# Designing a minibinder against a DUF3168 domain-containing protein

The target is a DUF3168 domain-containing protein: MIDVSNRVLANIKTYVAETCKNVSNYSSKSPPAFPAVSVVQIDNQDACMDLENSENAVKSVIKIQCYSNKNITESRNIINQCCDAMRQMGYIRSYGPKPVDNASDTNIYRTVARFNRLVSSVNEIEKF

The starting binder is: HSKKKKKKLGLNPEDEANAYAALAKMSPEDREIEANTQSMLLTAYLIQKGMSPSAAEAAGEALLKRMMQ

A model of the two together, with the target as the first chain:
């Protein structure tokens, strides 16, 4: 099965390294060091890419969340970099980037974006 | 004698209702991610306000369990 999630995670880590050192591929219930980025592939469904049904492909759906304990500007800056990286990887942005409200009163500033792409090979995602 | 408007430790009812409304619109995968995120955010906030890490984690876990019901 085609799965680009590790390549996407590695590329995001490289792309934001100077502004955010904490990038993970899961959404932990435990606090990370801030600022932090979560890069989760939330779907990787098989897809038929052409009229002949001859190619194996997957629709990769990625959710990115960025967190700052300083201010919303830091969170926005980091997620904008993530959006640029995802665009270079050929993803289409389907949501955000935008700040989101939290279920409880917190001083953590969260931004969220979602992306999808049809992928026929891991090599379609170039290494950064 | 003005009273309250002070949040208690953990969720207030308005924040909880908003969380449930948002969760109802999510896929199962998104719900789990959001619940973990909300638990983490509450835990981090309570530690920042001076709660012990273990008590803050317990509060976050309680929120997570309510959201995943």
């Amino acid at each position: 099965m085609i799965d680009v999630s590790n390549r996407v995670l590695a590329n995001i880590k490289t792309y934001v390294a100077e502004t955010c050192k904490n990038v993970s591929n899961y959404s932990s219930k435990s606090p990370p060091a801030f600022p932090a980025v979560s890069v989760v592939q939330i779907d990787n469904q098989d897809a038929c890419m052409d009229l002949e049904n001859s190619e194996n492909a997957v629709k990769s759906v990625i959710k990115i969340q960025c967190y700052s304990n300083k201010n919303i500007t830091e969170s926005r800056n980091i997620i904008n970099q993530c959006c640029d990286a995802m665009r270079q990887m050929g993803y289409i942005r389907s949501y955000g980037p935008k700040p989101v409200d939290n279920a409880s009163d917190t001083n953590i500033y969260r931004t969220v974006a979602r992306f999808n792409r049809l992928v026929s090979s891991v090599n379609e995602i170039e290494k950064f | 004698h003005s009273k309250k408007k002070k949040k208690k430790l953990g969720l207030n009812p308005e924040d909880e209702a908003n969380a449930y409304a948002a969760l109802a619109k999510m896929s199962p995968e998104d719900r789990e991610i959001e619940a973990n995120t909300q638990s983490m955010l509450l835990t981090a906030y309570l530690i920042q306000k001076g709660m012990s890490p273990s008590a803050a984690e317990a509060a976050g876990e309680a929120l997570l369990k309510r959201m995943m019901q």

All structures and effects on binding described here are computed, not measured.

## The binder's third helix

Trial 1 combines Y45I and Q48K, and the pair is predicted to impair binding severely. In the starting binder, Tyr45 lies against the target loop at Asp105, Thr106 and Asn107, while Gln48 only grazes Asn107. The variant cannot be placed reliably on the target. Losing the broad aromatic ring may be responsible, but the new lysine could also contribute.

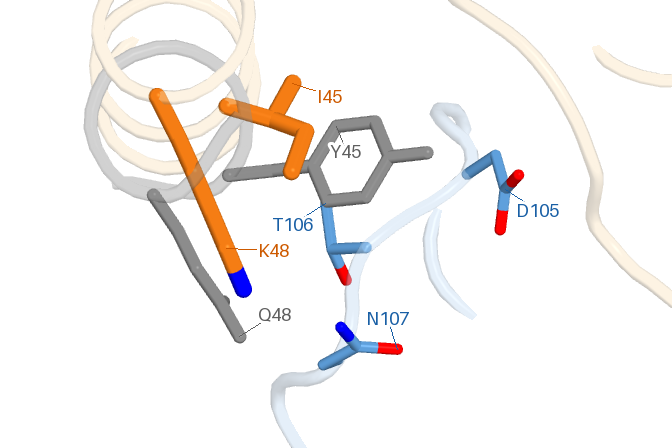
Y45I and Q48K beside target Asp105, Thr106 and Asn107, with old side chains in gray, new ones in orange and target residues in blue. These views use one predicted model apiece and draw its polar contacts as dashes; some don't hold up in repeat predictions, and the text doesn't count them.

In trial 2, D30E with T37I is strongly disfavored by the calculation. Binder Asp30 forms salt bridges with target Lys63 and Arg114. Binder Thr37 hydrogen-bonds to target Ser27 and Gln65 and rests on Tyr67 and Arg110. No dependable complex emerges for the variant. A bulkier, nonpolar isoleucine may fit badly among these polar groups, although the trial does not separate the mutations.

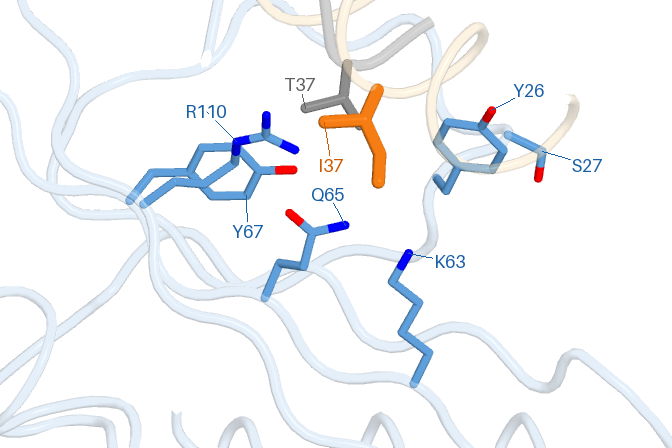
T37I among target Ser27, Gln65, Tyr67 and Arg110.

Trial 3, M40S, gives a far poorer predicted binder. Binder Met40 spreads over a target patch made of Lys29, Ser30, Pro31, Pro32, Phe34 and Tyr67, and with serine the binding mode becomes uncertain. Proline and aromatic rings offer nonpolar surface, which a short, polar side chain probably cannot cover.

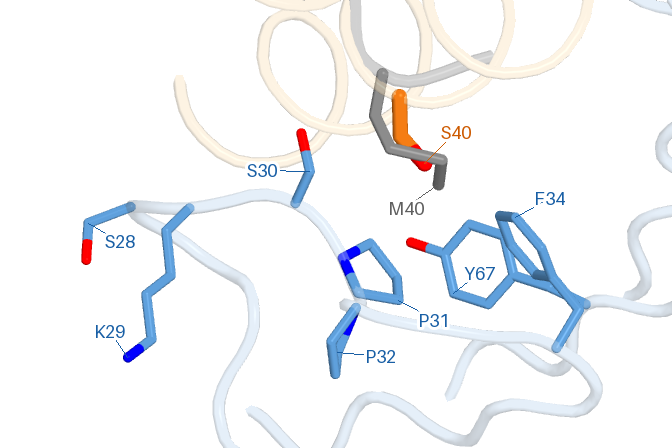
M40S beside target Lys29, Pro31, Pro32, Phe34 and Tyr67.

Trial 4 makes D30N, which the calculation heavily disfavors. Asparagine has nearly the shape of aspartate but lacks the charge needed for salt bridges with target Lys63 and Arg114. The variant has no reliable placement, which suggests that the charge matters.

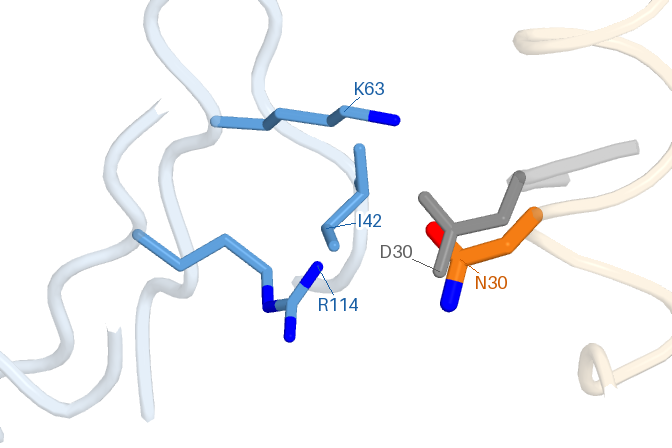
D30N near target Ile42, Lys63 and Arg114.

D30S, in trial 5, is also predicted to impair binding greatly. Serine is both neutral and shorter, and the complex is again uncertain, consistent with a need for an acid facing target Lys63 and Arg114. The starting design remains the running best.

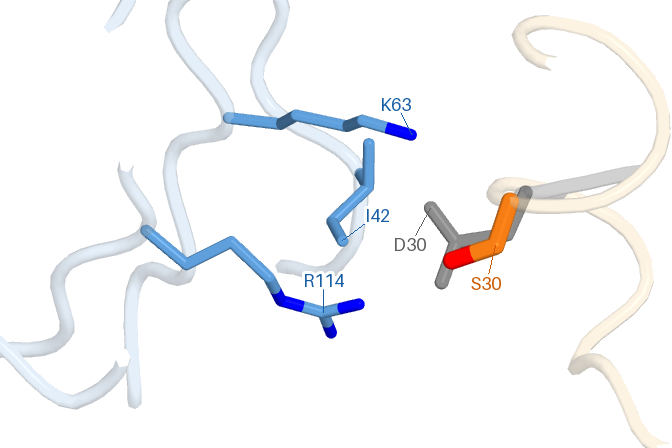
D30S, laid onto the earlier design's pose, near target Ile42, Lys63 and Arg114.

## The target loop around Asp105

Trial 6 introduces D15N in the binder's second helix and is predicted to improve binding. Binder Asp15 simply rests on target Ala103; asparagine keeps that contact and adds a hydrogen bond to the backbone of target Asn102. The neighboring binder loop also engages target Asp105, through a backbone hydrogen bond from Gly10 and through hydrogen bonding and packing from Asn12. Removing a negative charge plausibly lets this region approach the acidic target residue. D15N enters the running best.

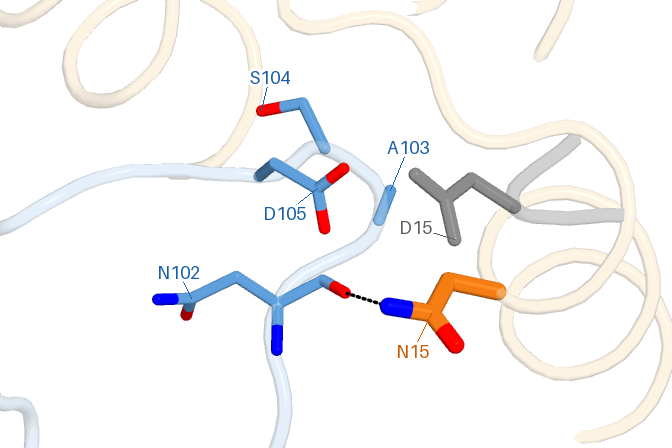
D15N beside the target loop from Asn102 to Asp105.

In trial 7, N15K yields a better predicted binder still. Lysine gives up the hydrogen bond to target Asn102, stays against Ala103 and forms a salt bridge with Asp105. Elsewhere, binder Ile33, Glu34 and Asn36 each lose some contact. The progression from acid to amide to base suggests that complementing the target's charge outweighs those losses. Lys15 is carried forward in the binder.

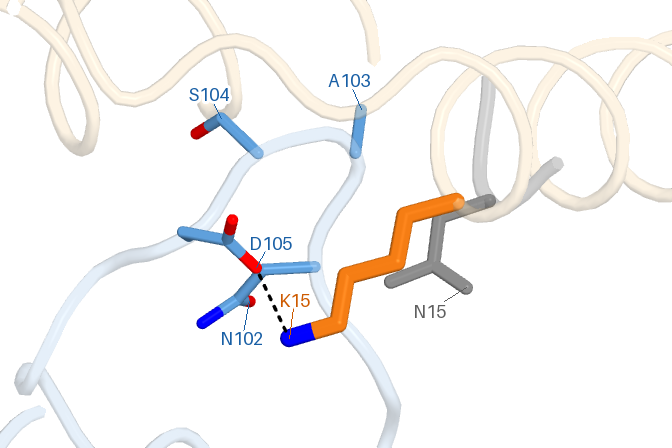
N15K with target Asn102, Ala103, Ser104 and Asp105.

Trial 8 pairs K15L with Y45F, and predicted binding is sharply impaired. Binder Leu15 touches target Ala103, Ser104 and Asp105 but cannot form a salt bridge, whereas binder Phe45 keeps the tyrosine's contacts with target Thr106 and Asn107. Binder Asp30 also loses its bridge to target Lys63, and hydrogen bonds to target Ser27 disappear. The missing positive charge is a likely cause, though removal of the tyrosine hydroxyl is not tested alone.

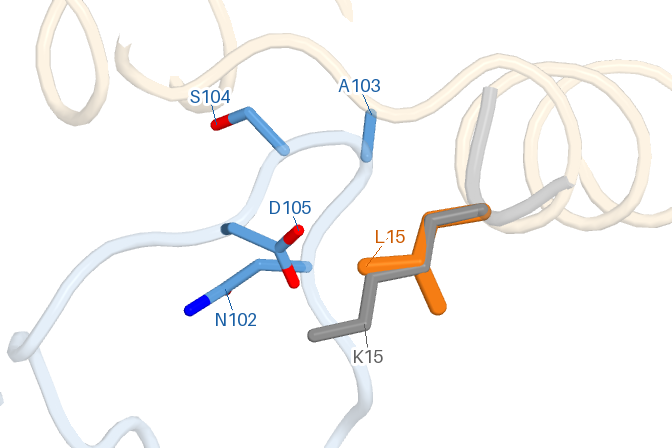
K15L alongside target Ala103, Ser104 and Asp105.

## The target loop around Ser27 and the binder's second helix

Trial 9, N36T, leaves predicted binding about the same. Asn36, in the binder's third helix, hydrogen-bonds to the backbone of target Ser27 and leans on Lys29. Threonine instead lies against target Ser27, Ser28 and Lys29, while binder Ile33 and Thr37 let go of Ser27. The added packing may offset the lost hydrogen bonds. The running best keeps asparagine.

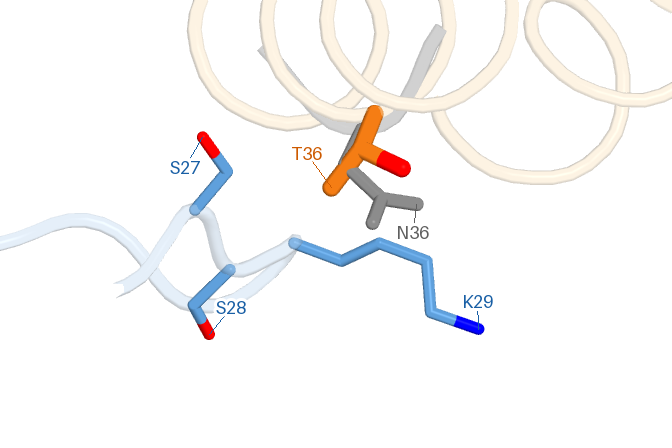
N36T beside target Ser27, Ser28 and Lys29.

In trial 10, A24G is neither favored nor disfavored to any real degree. Neither residue makes lasting contact with the target from this position in the binder's second helix. A new contact between binder Met67 and target Ala103 brings no evident gain, and the mutation is not kept.

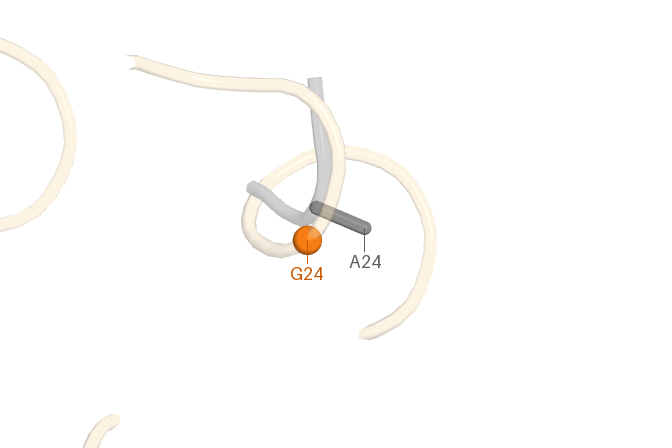
A24G, with no target residue near enough to be drawn.

Trial 11 joins K15D and N36Y, producing a much poorer predicted binder. Binder Asp15 loses the lysine's hold on target Ala103 and Asp105, and binder Gly10 and Asn12 release Asp105 too. Binder Tyr36 sits against target Ser27 and Ser28 without the asparagine's hydrogen bond. Renewed repulsion at binder position 15 would fit the earlier trials, but the tyrosine may share the cost.

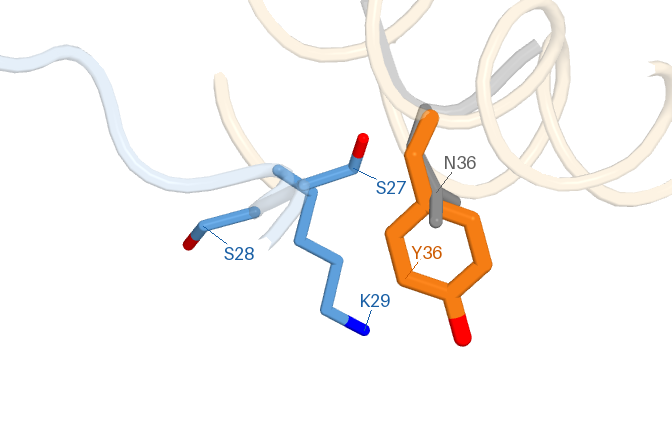
N36Y next to target Ser27, Ser28 and Lys29.

## Along the third helix and its flanks

Trial 12 tests D30Y with S39T, which the calculation disfavors. Binder Tyr30 rests on target Ile42 in place of the salt bridges to Lys63 and Arg114. Binder Thr39 meets target Lys29 more fully than serine does, and binder Glu34 picks up target Lys63. These gains apparently fail to replace the acid at position 30, although the mutations are not separated.

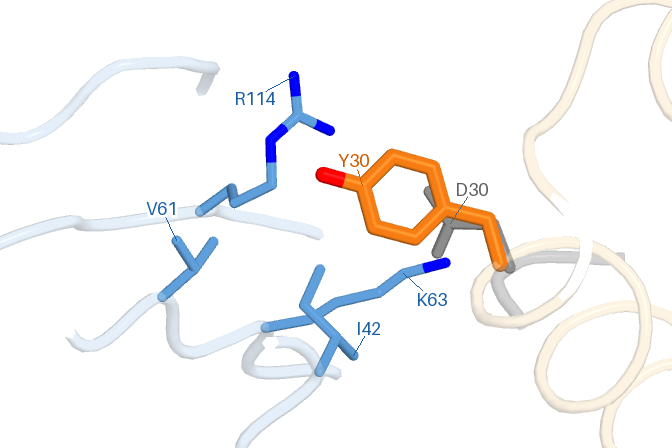
D30Y among target Ile42, Val61, Lys63 and Arg114.

I47R and E61D, in trial 13, are together predicted to impair binding. Glu61, in the binder's fourth helix, forms a salt bridge with target Lys29. Aspartate keeps the charge yet loses the contact, probably because it is one methylene group shorter. Binder Arg47 also loses the isoleucine's glancing contact with target Pro31, so either change could contribute.

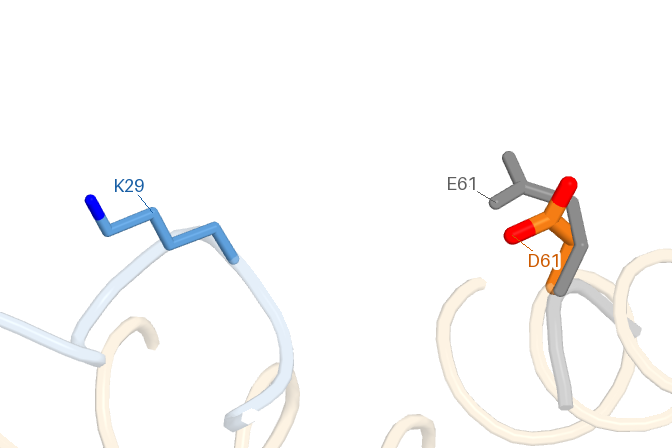
E61D with target Lys29.

Trial 14 combines N12F and L41Y and is strongly disfavored. In the running best, binder Asn12 hydrogen-bonds to target Asp105, and binder Leu41 nestles among target Tyr67, Asn102 and Ile108. The variant gives no trustworthy complex to inspect. Phenylalanine cannot supply that side-chain hydrogen bond, and tyrosine may be too large for the leucine's site.

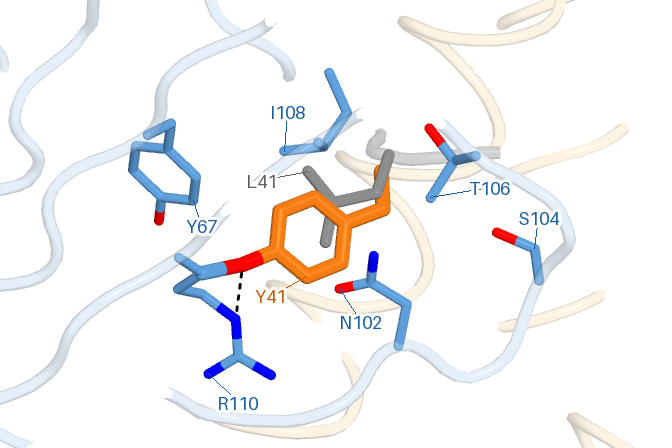
L41Y among target Tyr67, Asn102, Ile108 and Arg110.

In trial 15, I47Q with Q48M makes a poorer predicted binder. Binder Gln48 only brushes target Asn69, whereas methionine reaches the nonpolar target residues Phe34 and Ile108. However, binder Gln47 loses the light contact with target Pro31, and binder Ile33 and Asn36 lose their hydrogen bonds to target Ser27. New packing in one place need not improve the whole interface.

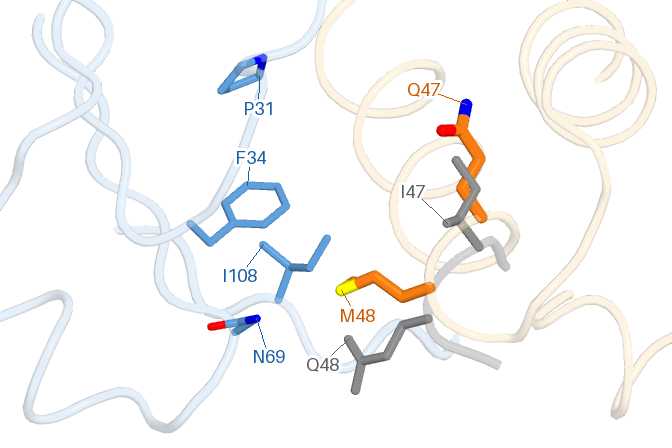
Q48M and I47Q near target Pro31, Phe34, Asn69 and Ile108.

Trial 16 brings together D30E and Q48A, and the calculation favors the pair. Binder Glu30 retains the salt bridges to target Lys63 and Arg114, and its longer chain also meets target Ile42. Binder Ala48 gives up only the marginal contact with target Asn69. The extra reach may explain the gain, but neither mutation is tested alone. Both enter the running best.

This result points to T37I as the likelier problem in trial 2, albeit on a different background. Because binder Thr37 loses its hydrogen bonds to target Ser27 and Gln65 here, isoleucine's bulk may matter more than its missing hydroxyl.

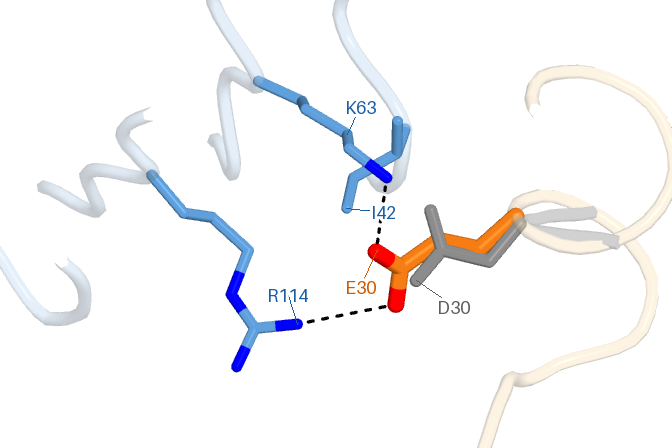
D30E beside target Ile42, Lys63 and Arg114.

Trial 17, N36Y with M40W, is predicted to impair binding. Binder Tyr36 exchanges a hydrogen bond to the backbone of target Ser27 for bonds to the backbone of Ser28, Lys29 and Ser30. Binder Trp40 keeps target Pro31, Phe34 and Tyr67 and gains Ser30, but loses the methionine's contacts with Lys29 and Pro32. Farther away, binder Asn12 shifts from target Asp105 to Ala103. The large rings may alter how the binder sits, at a cost that the new hydrogen bonds do not repay.

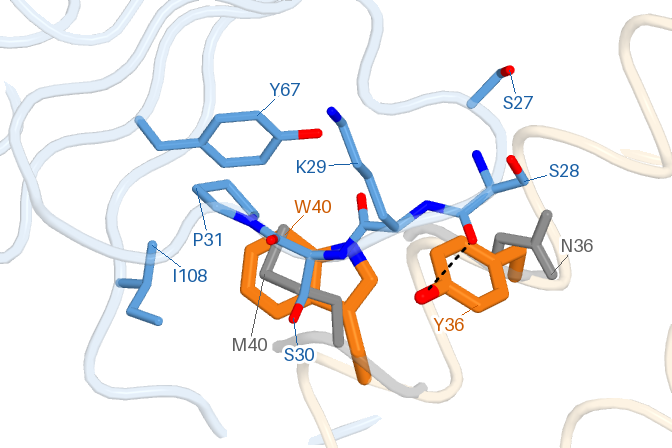
M40W and N36Y with target Ser27 through Pro31, Tyr67 and Ile108.

## The whole interface

The best design comes from trial 16 and carries D15K, D30E and Q48A relative to the start. It is a far better predicted binder than the starting design, with a confidently modelled interface.

Its sequence is: HSKKKKKKLGLNPEKEANAYAALAKMSPEEREIEANTQSMLLTAYLIAKGMSPSAAEAAGEALLKRMMQ

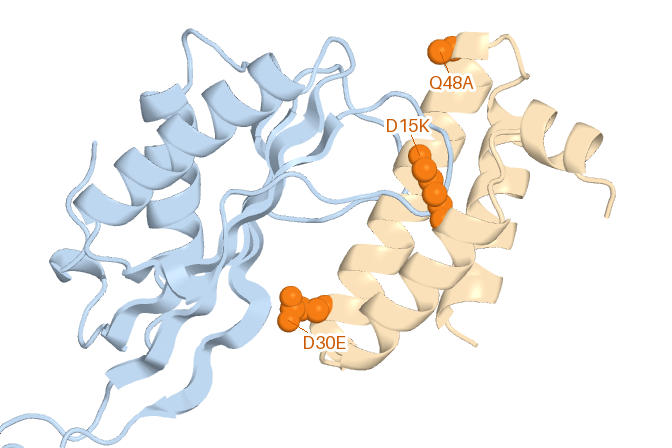
The whole final complex, with the target in pale blue, the binder in pale orange and side chains that differ from the start as orange spheres.

The predictions favor a binder whose third helix supplies the central packing. Flexible, nonpolar Met40 covers target Pro31, Pro32, Phe34 and Tyr67, and Leu41 fits against target Tyr67 and Ile108. A compact Thr37 and an aromatic Tyr45 also seem worth keeping in the binder, although the evidence at positions 37, 41 and 45 comes only from paired mutations.

Around this core, the predictions favor complementary charges with enough reach. Binder Lys15 faces target Asp105, supported by hydrogen bonds from binder Gly10 and Asn12. An acid at binder position 30, glutamate in the best design, faces target Lys63 and Arg114, while binder Glu34 and Glu61 pair with target Arg110 and Lys29, respectively. Binder position 36 accepts a small polar residue, asparagine or threonine, and position 48 can be as small as alanine.

The changes to the binder most clearly disfavored are an acid at position 15, a neutral residue at 30 and a small polar residue at 40. Paired mutations also argue, less directly, against shortening the acid at 61 or placing large aromatic rings at 12, 36, 40 and 41.